Interviewer: How does a nanobody grip a protein surface where greasy side chains lie among acids and amides? The target here is an acylphosphatase from the Bacteroidota/Chlorobiota group.

Target sequence: MKKNNMMREWVTRHIIVRGRVQGVGFRVFVRDVAVAFDIRGWVKNNPDGSLELVAHGIKENFQSFVEQIEIGPPSSRVDQVEVQTSEIDTSDSMFRIIA

Starting nanobody: QVQLQESGGGLVQAGGSLRLSCAVSGITFSEYNFYWYRQAPGKQRELVAIILVNGKAGYADSAKGRFTISRDNTKNTVYLQMDNLKPEDTAVYYCNAKRGVDEYWGQGTQVTVSS

Folding the sequences together gives this model.
């Protein structure tokens, strides 16, 4: 049975992750955790070495997702996670790796 | 020395069930998040399920509705109950523990699902 999302608070956030976060399987980790907690959006590597995400989901699940991002996958080191509100996420039905 | 010991794998017919166990020693079990990953031959390792310190669980799409992760802090053991198994569930299943930068892996247990 699908959850009743109309009664739950949804959040959308733009997230920048800094540290040793590229070349360590972070984008795959983010996608897998997002699927596990029903988070929609995308992740990409930035040229400056950071990871950039837009993530959209039910507030409780979003909190769990961010906690996992702060830990990161094996071999990573997460130095900083910047979280900002976002108004631009629209019709994504899944979580994608876009670069 | 930290040890994660998986068990409970084996050969099972499609539609059947298995319960995997991951017995943990050498760490403060209650402080770790636990993960089940699996890897089939020639494929990348994929996340199956997560159980957090507070007991909240999350599941990959391939596992939702069929698999249940749980933890028993009195036995320092993580479980994966796998129901309605399918041939595509055939893989080596690995237990993984994380707390901040601390990370440990088990050696894996083979699950084979025949049609």
């Amino acid at each position: 049975m699908k959850k009743n999302n109309m009664m739950r608070e949804w959040v959308t956030r733009h997230i920048i992750v800094r540290g040793r976060v590229q070349g360590v399987g972070f984008r795959v980790f983010v996608r897998d955790v997002a699927v596990a907690f029903d988070i929609r959006g995308w992740v990409k590597n930035n040229p400056d070495g950071s990871l950039e995400l837009v993530a959209h989901g039910i507030k409780e699940n979003f909190q769990s997702f961010v906690e996992q991002i702060e830990i990161g996958p094996p071999s990573s080191r997460v130095d900083q996670v910047e979280v900002q509100t976002s108004e631009i996420d629209t019709s994504d039905s899944m979580f994608r790796i876009i670069a | 020395q930290v040890q994660l010991q998986e068990s409970g794998g084996g050969l099972v017919q499609a539609g059947g069930s298995l319960r995997l166990s991951c017995a943990v020693s050498g760490i403060t079990f209650s402080e770790y998040n636990f993960y089940w990953y699996r890897q089939a031959p020639g494929k990348q390792r994929e996340l199956v399920a997560i159980i957090l310190v507070n007991g909240k669980a999350g599941y990959a799409d391939s596992a939702k509705g069929r698999f249940t992760i749980s933890r028993d802090n009195t036995k320092n053991t993580v479980y994966l109950q796998m129901d309605n198994l399918k041939p595509e569930d055939t893989a080596v299943y690995y237990c993984n523990a994380k707390r901040g930068v601390d990370e440990y892996w088990g050696q894996g247990t083979q699950v084979t699902v025949s049609s």

Designer: It has to cover the nonpolar patches while giving nearby polar groups suitable partners. The site is mainly helical, with an adjoining proline-rich loop. All structures and binding effects here are predicted by computation rather than measured. Numbering runs sequentially along each chain, without an antibody scheme.

Interviewer: What does the mutation I50V do in the binder's CDR2?

Designer: I50 rests against the target's V33. With valine, predicted binding is reduced, and the complex cannot be modelled reliably. Removing a carbon may loosen a hydrophobic fit, though there are no dependable contacts to check.

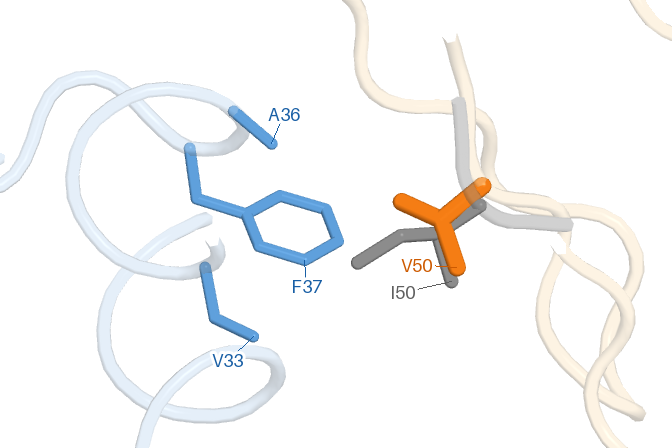
I50V near target V33, A36 and F37, with the old side chain gray, the new one orange and target residues blue. These views use one predicted model apiece and draw its polar contacts as dashes; the text counts only contacts that most of the models share.

Interviewer: And G58F, also in CDR2?

Designer: G58 only grazes the target's A36 and F37. Predicted binding is greatly reduced, with no trustworthy placement for the binder. A phenyl ring may need more room than this spot offers.

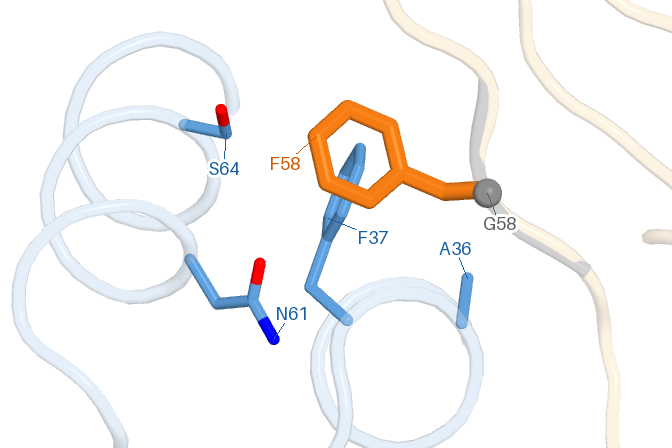
G58F laid onto the earlier design's pose, with target A36, F37, N61 and S64.

Interviewer: What about a smaller side chain there, G58T?

Designer: The mutation replaces the same glycine beside target A36 and F37. Again predicted binding is sharply reduced, and the binding geometry is uncertain. Perhaps the gap is very tight, or the backbone needs glycine's freedom.

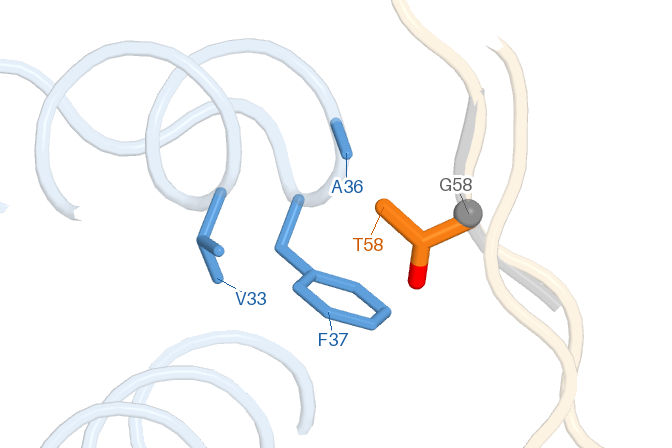
G58T laid onto the earlier design's pose, with target V33, A36 and F37.

Interviewer: How does L52T fare?

Designer: L52, in CDR2, lightly brushes the target's F37, S64, E67 and Q68. Predicted binding is greatly improved, making this design the running best. Threonine keeps only faint contact with F37 and Q68. No new bond explains the gain, but a short polar side chain may suit these mostly polar neighbors better than leucine.

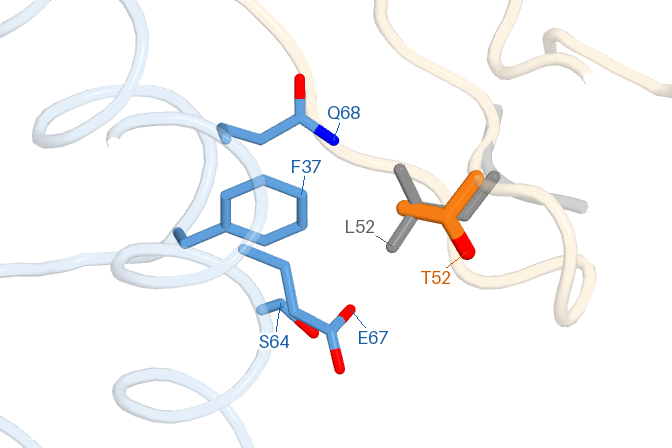
L52T with target F37, S64, E67 and Q68.

Interviewer: With T52 in place, what happens with N33I?

Designer: N33 sits in CDR1, just within reach of target Q68 and I71. The mutation leaves predicted binding much reduced. Isoleucine touches the same pair just as lightly, although binder K98 gains a hydrogen bond to the target's G72 backbone. Possibly Q68 prefers a polar neighbor, and isoleucine makes too little hydrophobic contact to compensate.

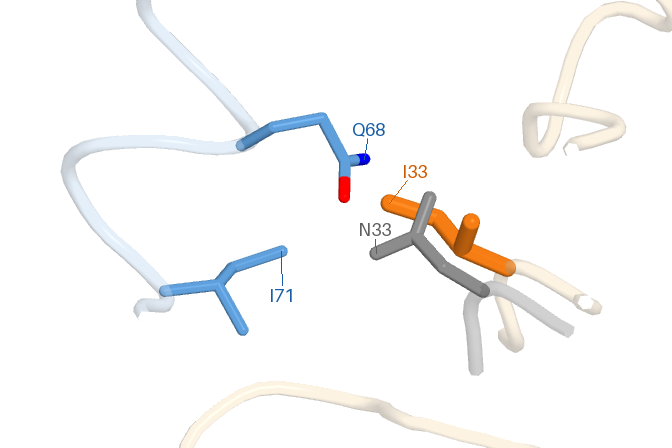
N33I with target Q68 and I71.

Interviewer: What about reversing a charge in CDR3 with E103R?

Designer: E103 lies against the target's P74. Predicted binding is reduced by a wide margin. Arginine keeps that contact and even hydrogen-bonds to the target's G72 backbone, so the contacts don't explain the loss. A positive charge may sit poorly near the binder's own K98.

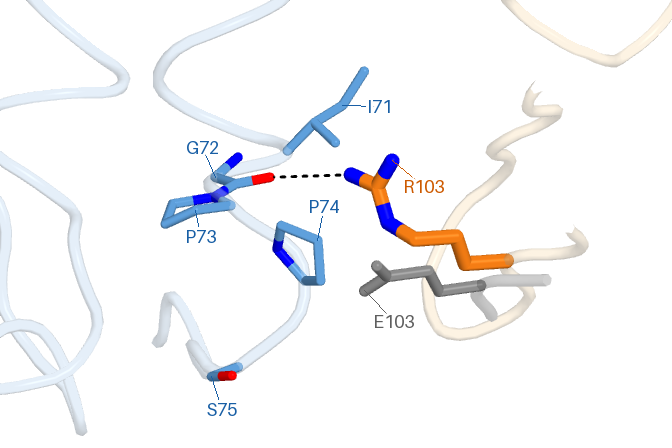
E103R with target I71, G72, P73, P74 and S75.

Interviewer: And G100R, in the same loop?

Designer: G100 makes only glancing contact with target I71. Here predicted binding is improved, and R100 joins T52 in the running best. The arginine lies along the target's E70 and forms a salt bridge with it, while binder N33 gains a hydrogen bond to Q68. Either the charge pairing or a better-seated CDR1 could contribute.

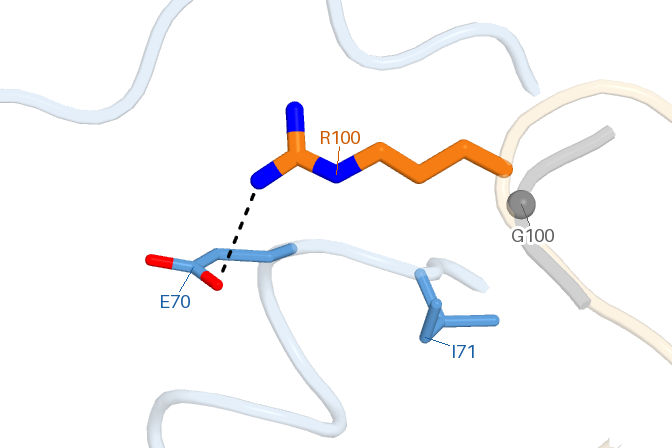
G100R with target E70 and I71.

Interviewer: What does E103D do to that design?

Designer: In the running best, E103 touches target P74 and hydrogen-bonds to the S75 backbone. Predicted binding is essentially unchanged, so glutamate stays. Aspartate keeps the proline contact but loses the bond. Taken with the arginine result, this suggests that charge matters more here than that particular bond.

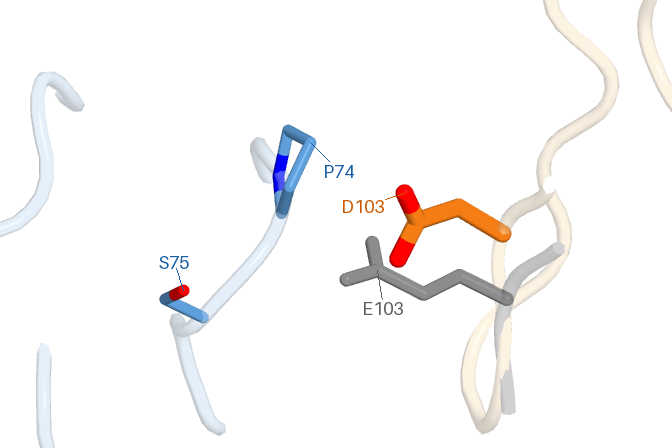
E103D with target P74 and S75.

Interviewer: How about K98R?

Designer: K98, in CDR3, stretches across the target's I71, G72, P73 and P74. The swap leaves predicted binding about the same, and lysine is retained. Arginine holds only P74, and the bond from binder N33 to Q68 disappears. A long, positive side chain seems sufficient even with fewer contacts.

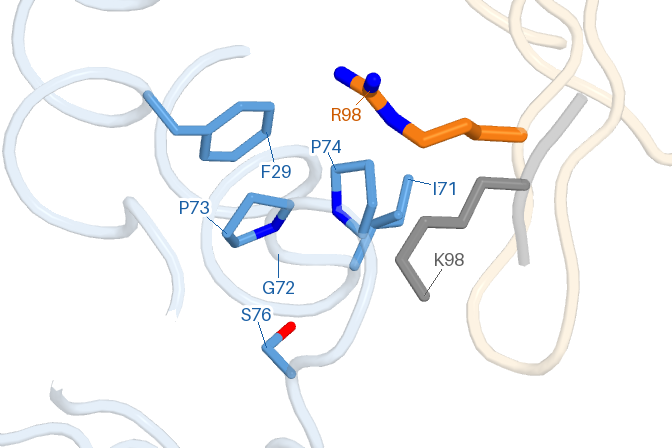
K98R with target F29, I71, G72, P73, P74 and S76.

Interviewer: What happens when Y35F removes a hydroxyl?

Designer: The binder's Y35, in CDR1, both leans on and hydrogen-bonds to target Q68. Predicted binding is strongly reduced. Phenylalanine still meets Q68 and adds target F29, while binder N33 settles against I71, but the hydrogen bond is gone. Extra packing apparently cannot replace a polar partner for the glutamine's amide.

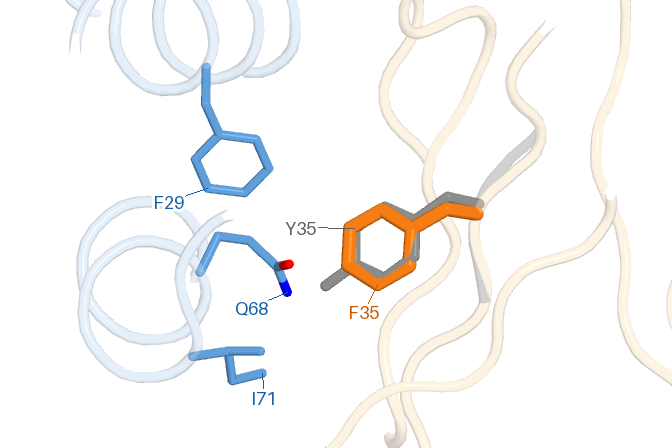
Y35F with target F29, Q68 and I71.

Interviewer: And Y59N, back in CDR2?

Designer: Y59 skims the target's V35 and A36. This design has improved predicted binding and becomes the running best, carrying L52T+G100R+Y59N. Asparagine skims the same residues. Elsewhere, binder K56 now nestles against target N61, and R100 loses its salt bridge to E70. The benefit may come indirectly from a shift in CDR2, but the contacts leave the cause unclear.

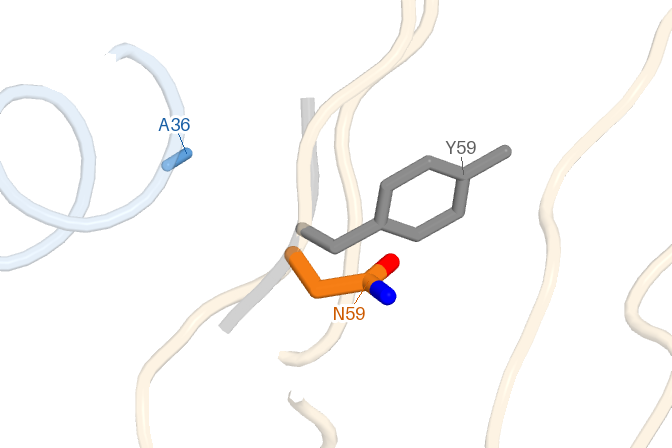
Y59N with target A36.

Interviewer: What does G58S do next to that asparagine?

Designer: G58 still has only slight contact with target A36 and F37. Predicted binding is heavily reduced. Serine presses on both and hydrogen-bonds to the A36 backbone, and binder D61 meets target V35. However, binder N33 loses its bond to Q68, K64 its bond to the V35 backbone, and K56 its packing against N61. Even a small side chain seems to disturb the wider fit.

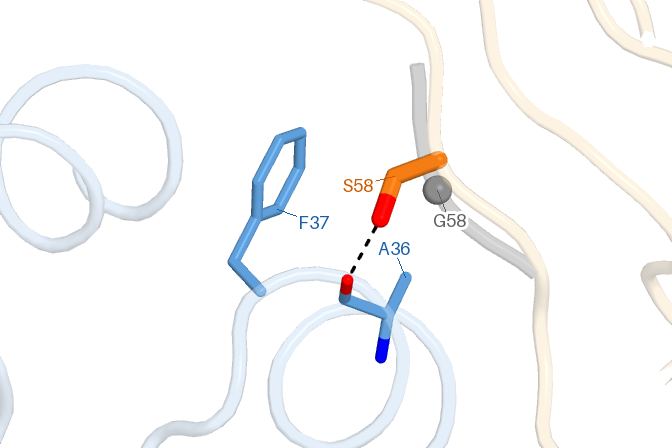
G58S with target A36 and F37.

Interviewer: And a long, flexible one, G58K?

Designer: In place of the glycine bordering target A36 and F37, lysine gives reduced predicted binding, though less severely than serine. It contacts both residues. Binder K56 trades its hold on target N61 for a hydrogen bond to S64, K98 bonds to the I71 backbone, and N33 loses its bond to Q68. Those replacement bonds may partly offset the disturbance.

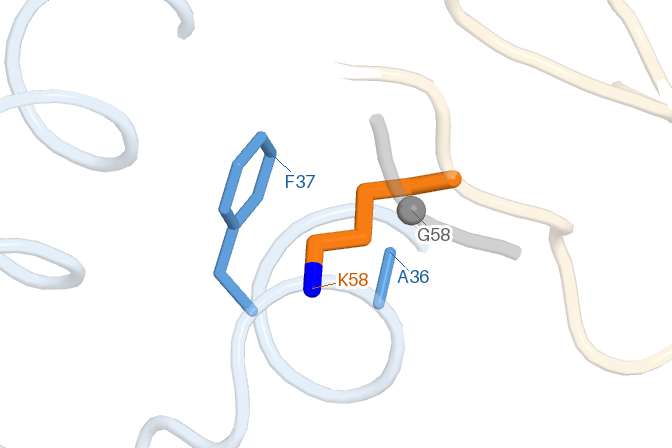
G58K with target A36 and F37.

Interviewer: What about Y35M?

Designer: This removes the tyrosine that lies against target Q68 and hydrogen-bonds to it. Predicted binding is greatly reduced. Methionine merely brushes target F29, and binder I50 loses its packing with V33. Like phenylalanine, it has no hydroxyl to offer Q68, which is probably their shared weakness.

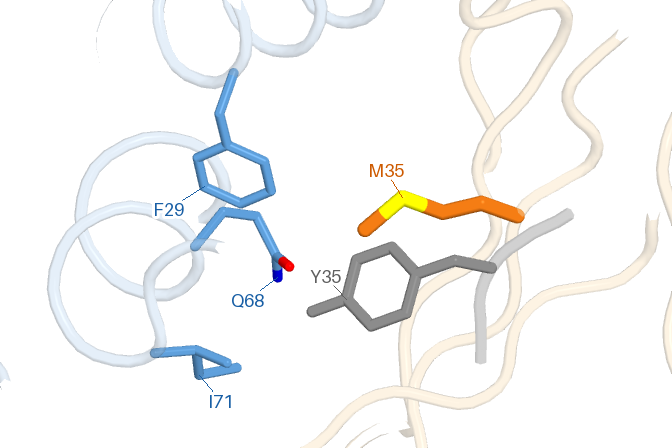
Y35M with target F29, Q68 and I71.

Interviewer: How does R99Y turn out?

Designer: R99, in CDR3, has just a marginal contact with target I71. With tyrosine, predicted binding is reduced. The ring finds no lasting partner on the target. Binder K98 gains a hydrogen bond to the I71 backbone while N33 loses its bond to Q68, so the effect may work through the loop's shape.

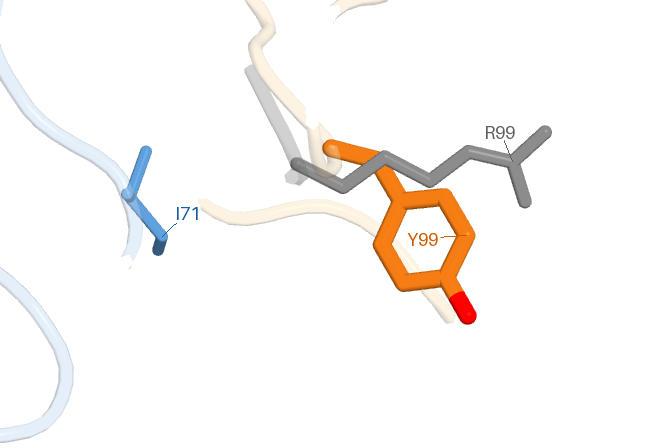
R99Y with target I71.

Interviewer: What does an acid do in G58E?

Designer: It replaces the glycine that hardly reaches target A36 and F37, and predicted binding is much reduced. Glutamate lies against both, and binder K98 picks up target P74. But N33 again loses its bond to Q68, and K56 its packing against N61. Crowding could be responsible, perhaps worsened by a negative charge near an acidic surface.

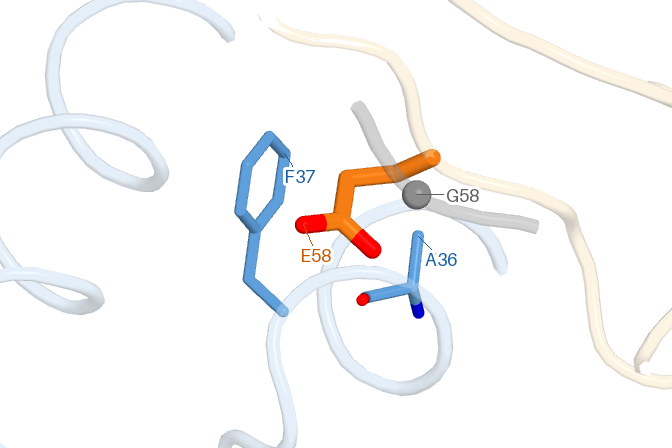
G58E with target A36 and F37.

Interviewer: And T52W?

Designer: T52 sits lightly beside target F37 and Q68. Predicted binding is steeply reduced with tryptophan. The ring spreads over target V33, A36, F37 and Q68, hydrogen-bonding to Q68, while binder N96 reaches P74 and K98 reaches G72. Meanwhile binder Y35, I50 and K56 lose their packing against Q68, V33 and N61, respectively. The bulk probably displaces established contacts, which fits threonine also outperforming leucine.

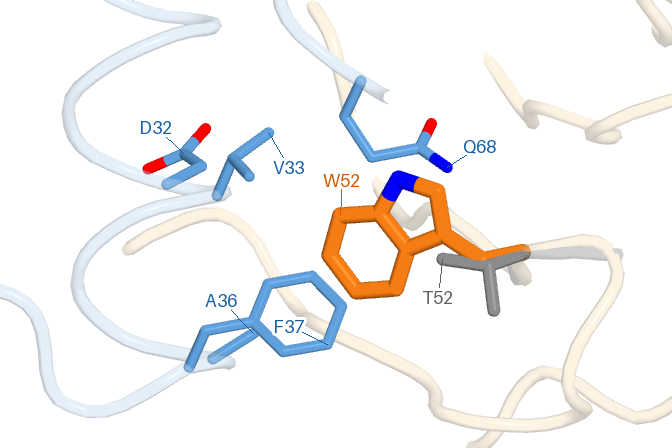
T52W with target D32, V33, A36, F37 and Q68, the old binder laid onto the new pose.

Interviewer: Which design is best overall?

Designer: The one with L52T+G100R+Y59N. Its predicted binding is greatly improved over the start, and its interface is modelled with confidence.

Final nanobody: QVQLQESGGGLVQAGGSLRLSCAVSGITFSEYNFYWYRQAPGKQRELVAIITVNGKAGNADSAKGRFTISRDNTKNTVYLQMDNLKPEDTAVYYCNAKRRVDEYWGQGTQVTVSS

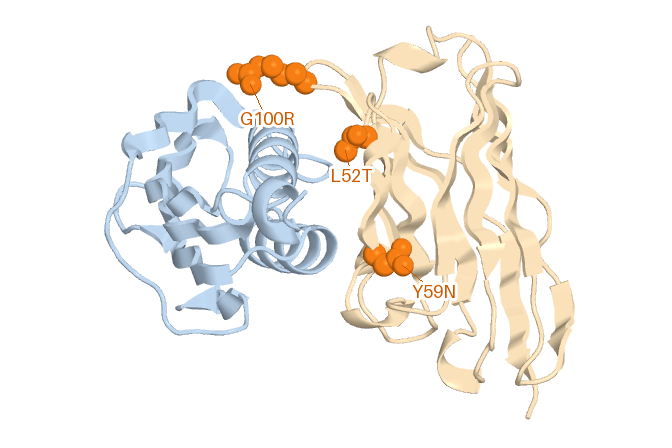
The whole final complex, with the target pale blue, the binder pale orange and side chains that differ from the start as orange spheres.

Interviewer: So what does this target want from a binder?

Designer: The predictions favor polar partners for target Q68, supplied by binder Y35 and N33, beside isoleucine at 50 to cover target V33 and F37. Binder K56 holds target N61, K64 pairs with D38 and the V35 backbone, and L47 rests on D32. Binder Y37, K98, E103 and W105 cover the proline loop, with lysine or arginine suiting 98 and either acid suiting 103.

They also favor small, polar threonine at binder position 52, glycine at 58, asparagine at 59 and arginine at 99 and 100, although R100's salt bridge does not persist. They disfavor a side chain at 58, bulk at 52, shortening I50, nonpolar replacements at 33 or 35, and arginine at 103. In these models, a residue's new contacts count for little when they unsettle the rest of the interface.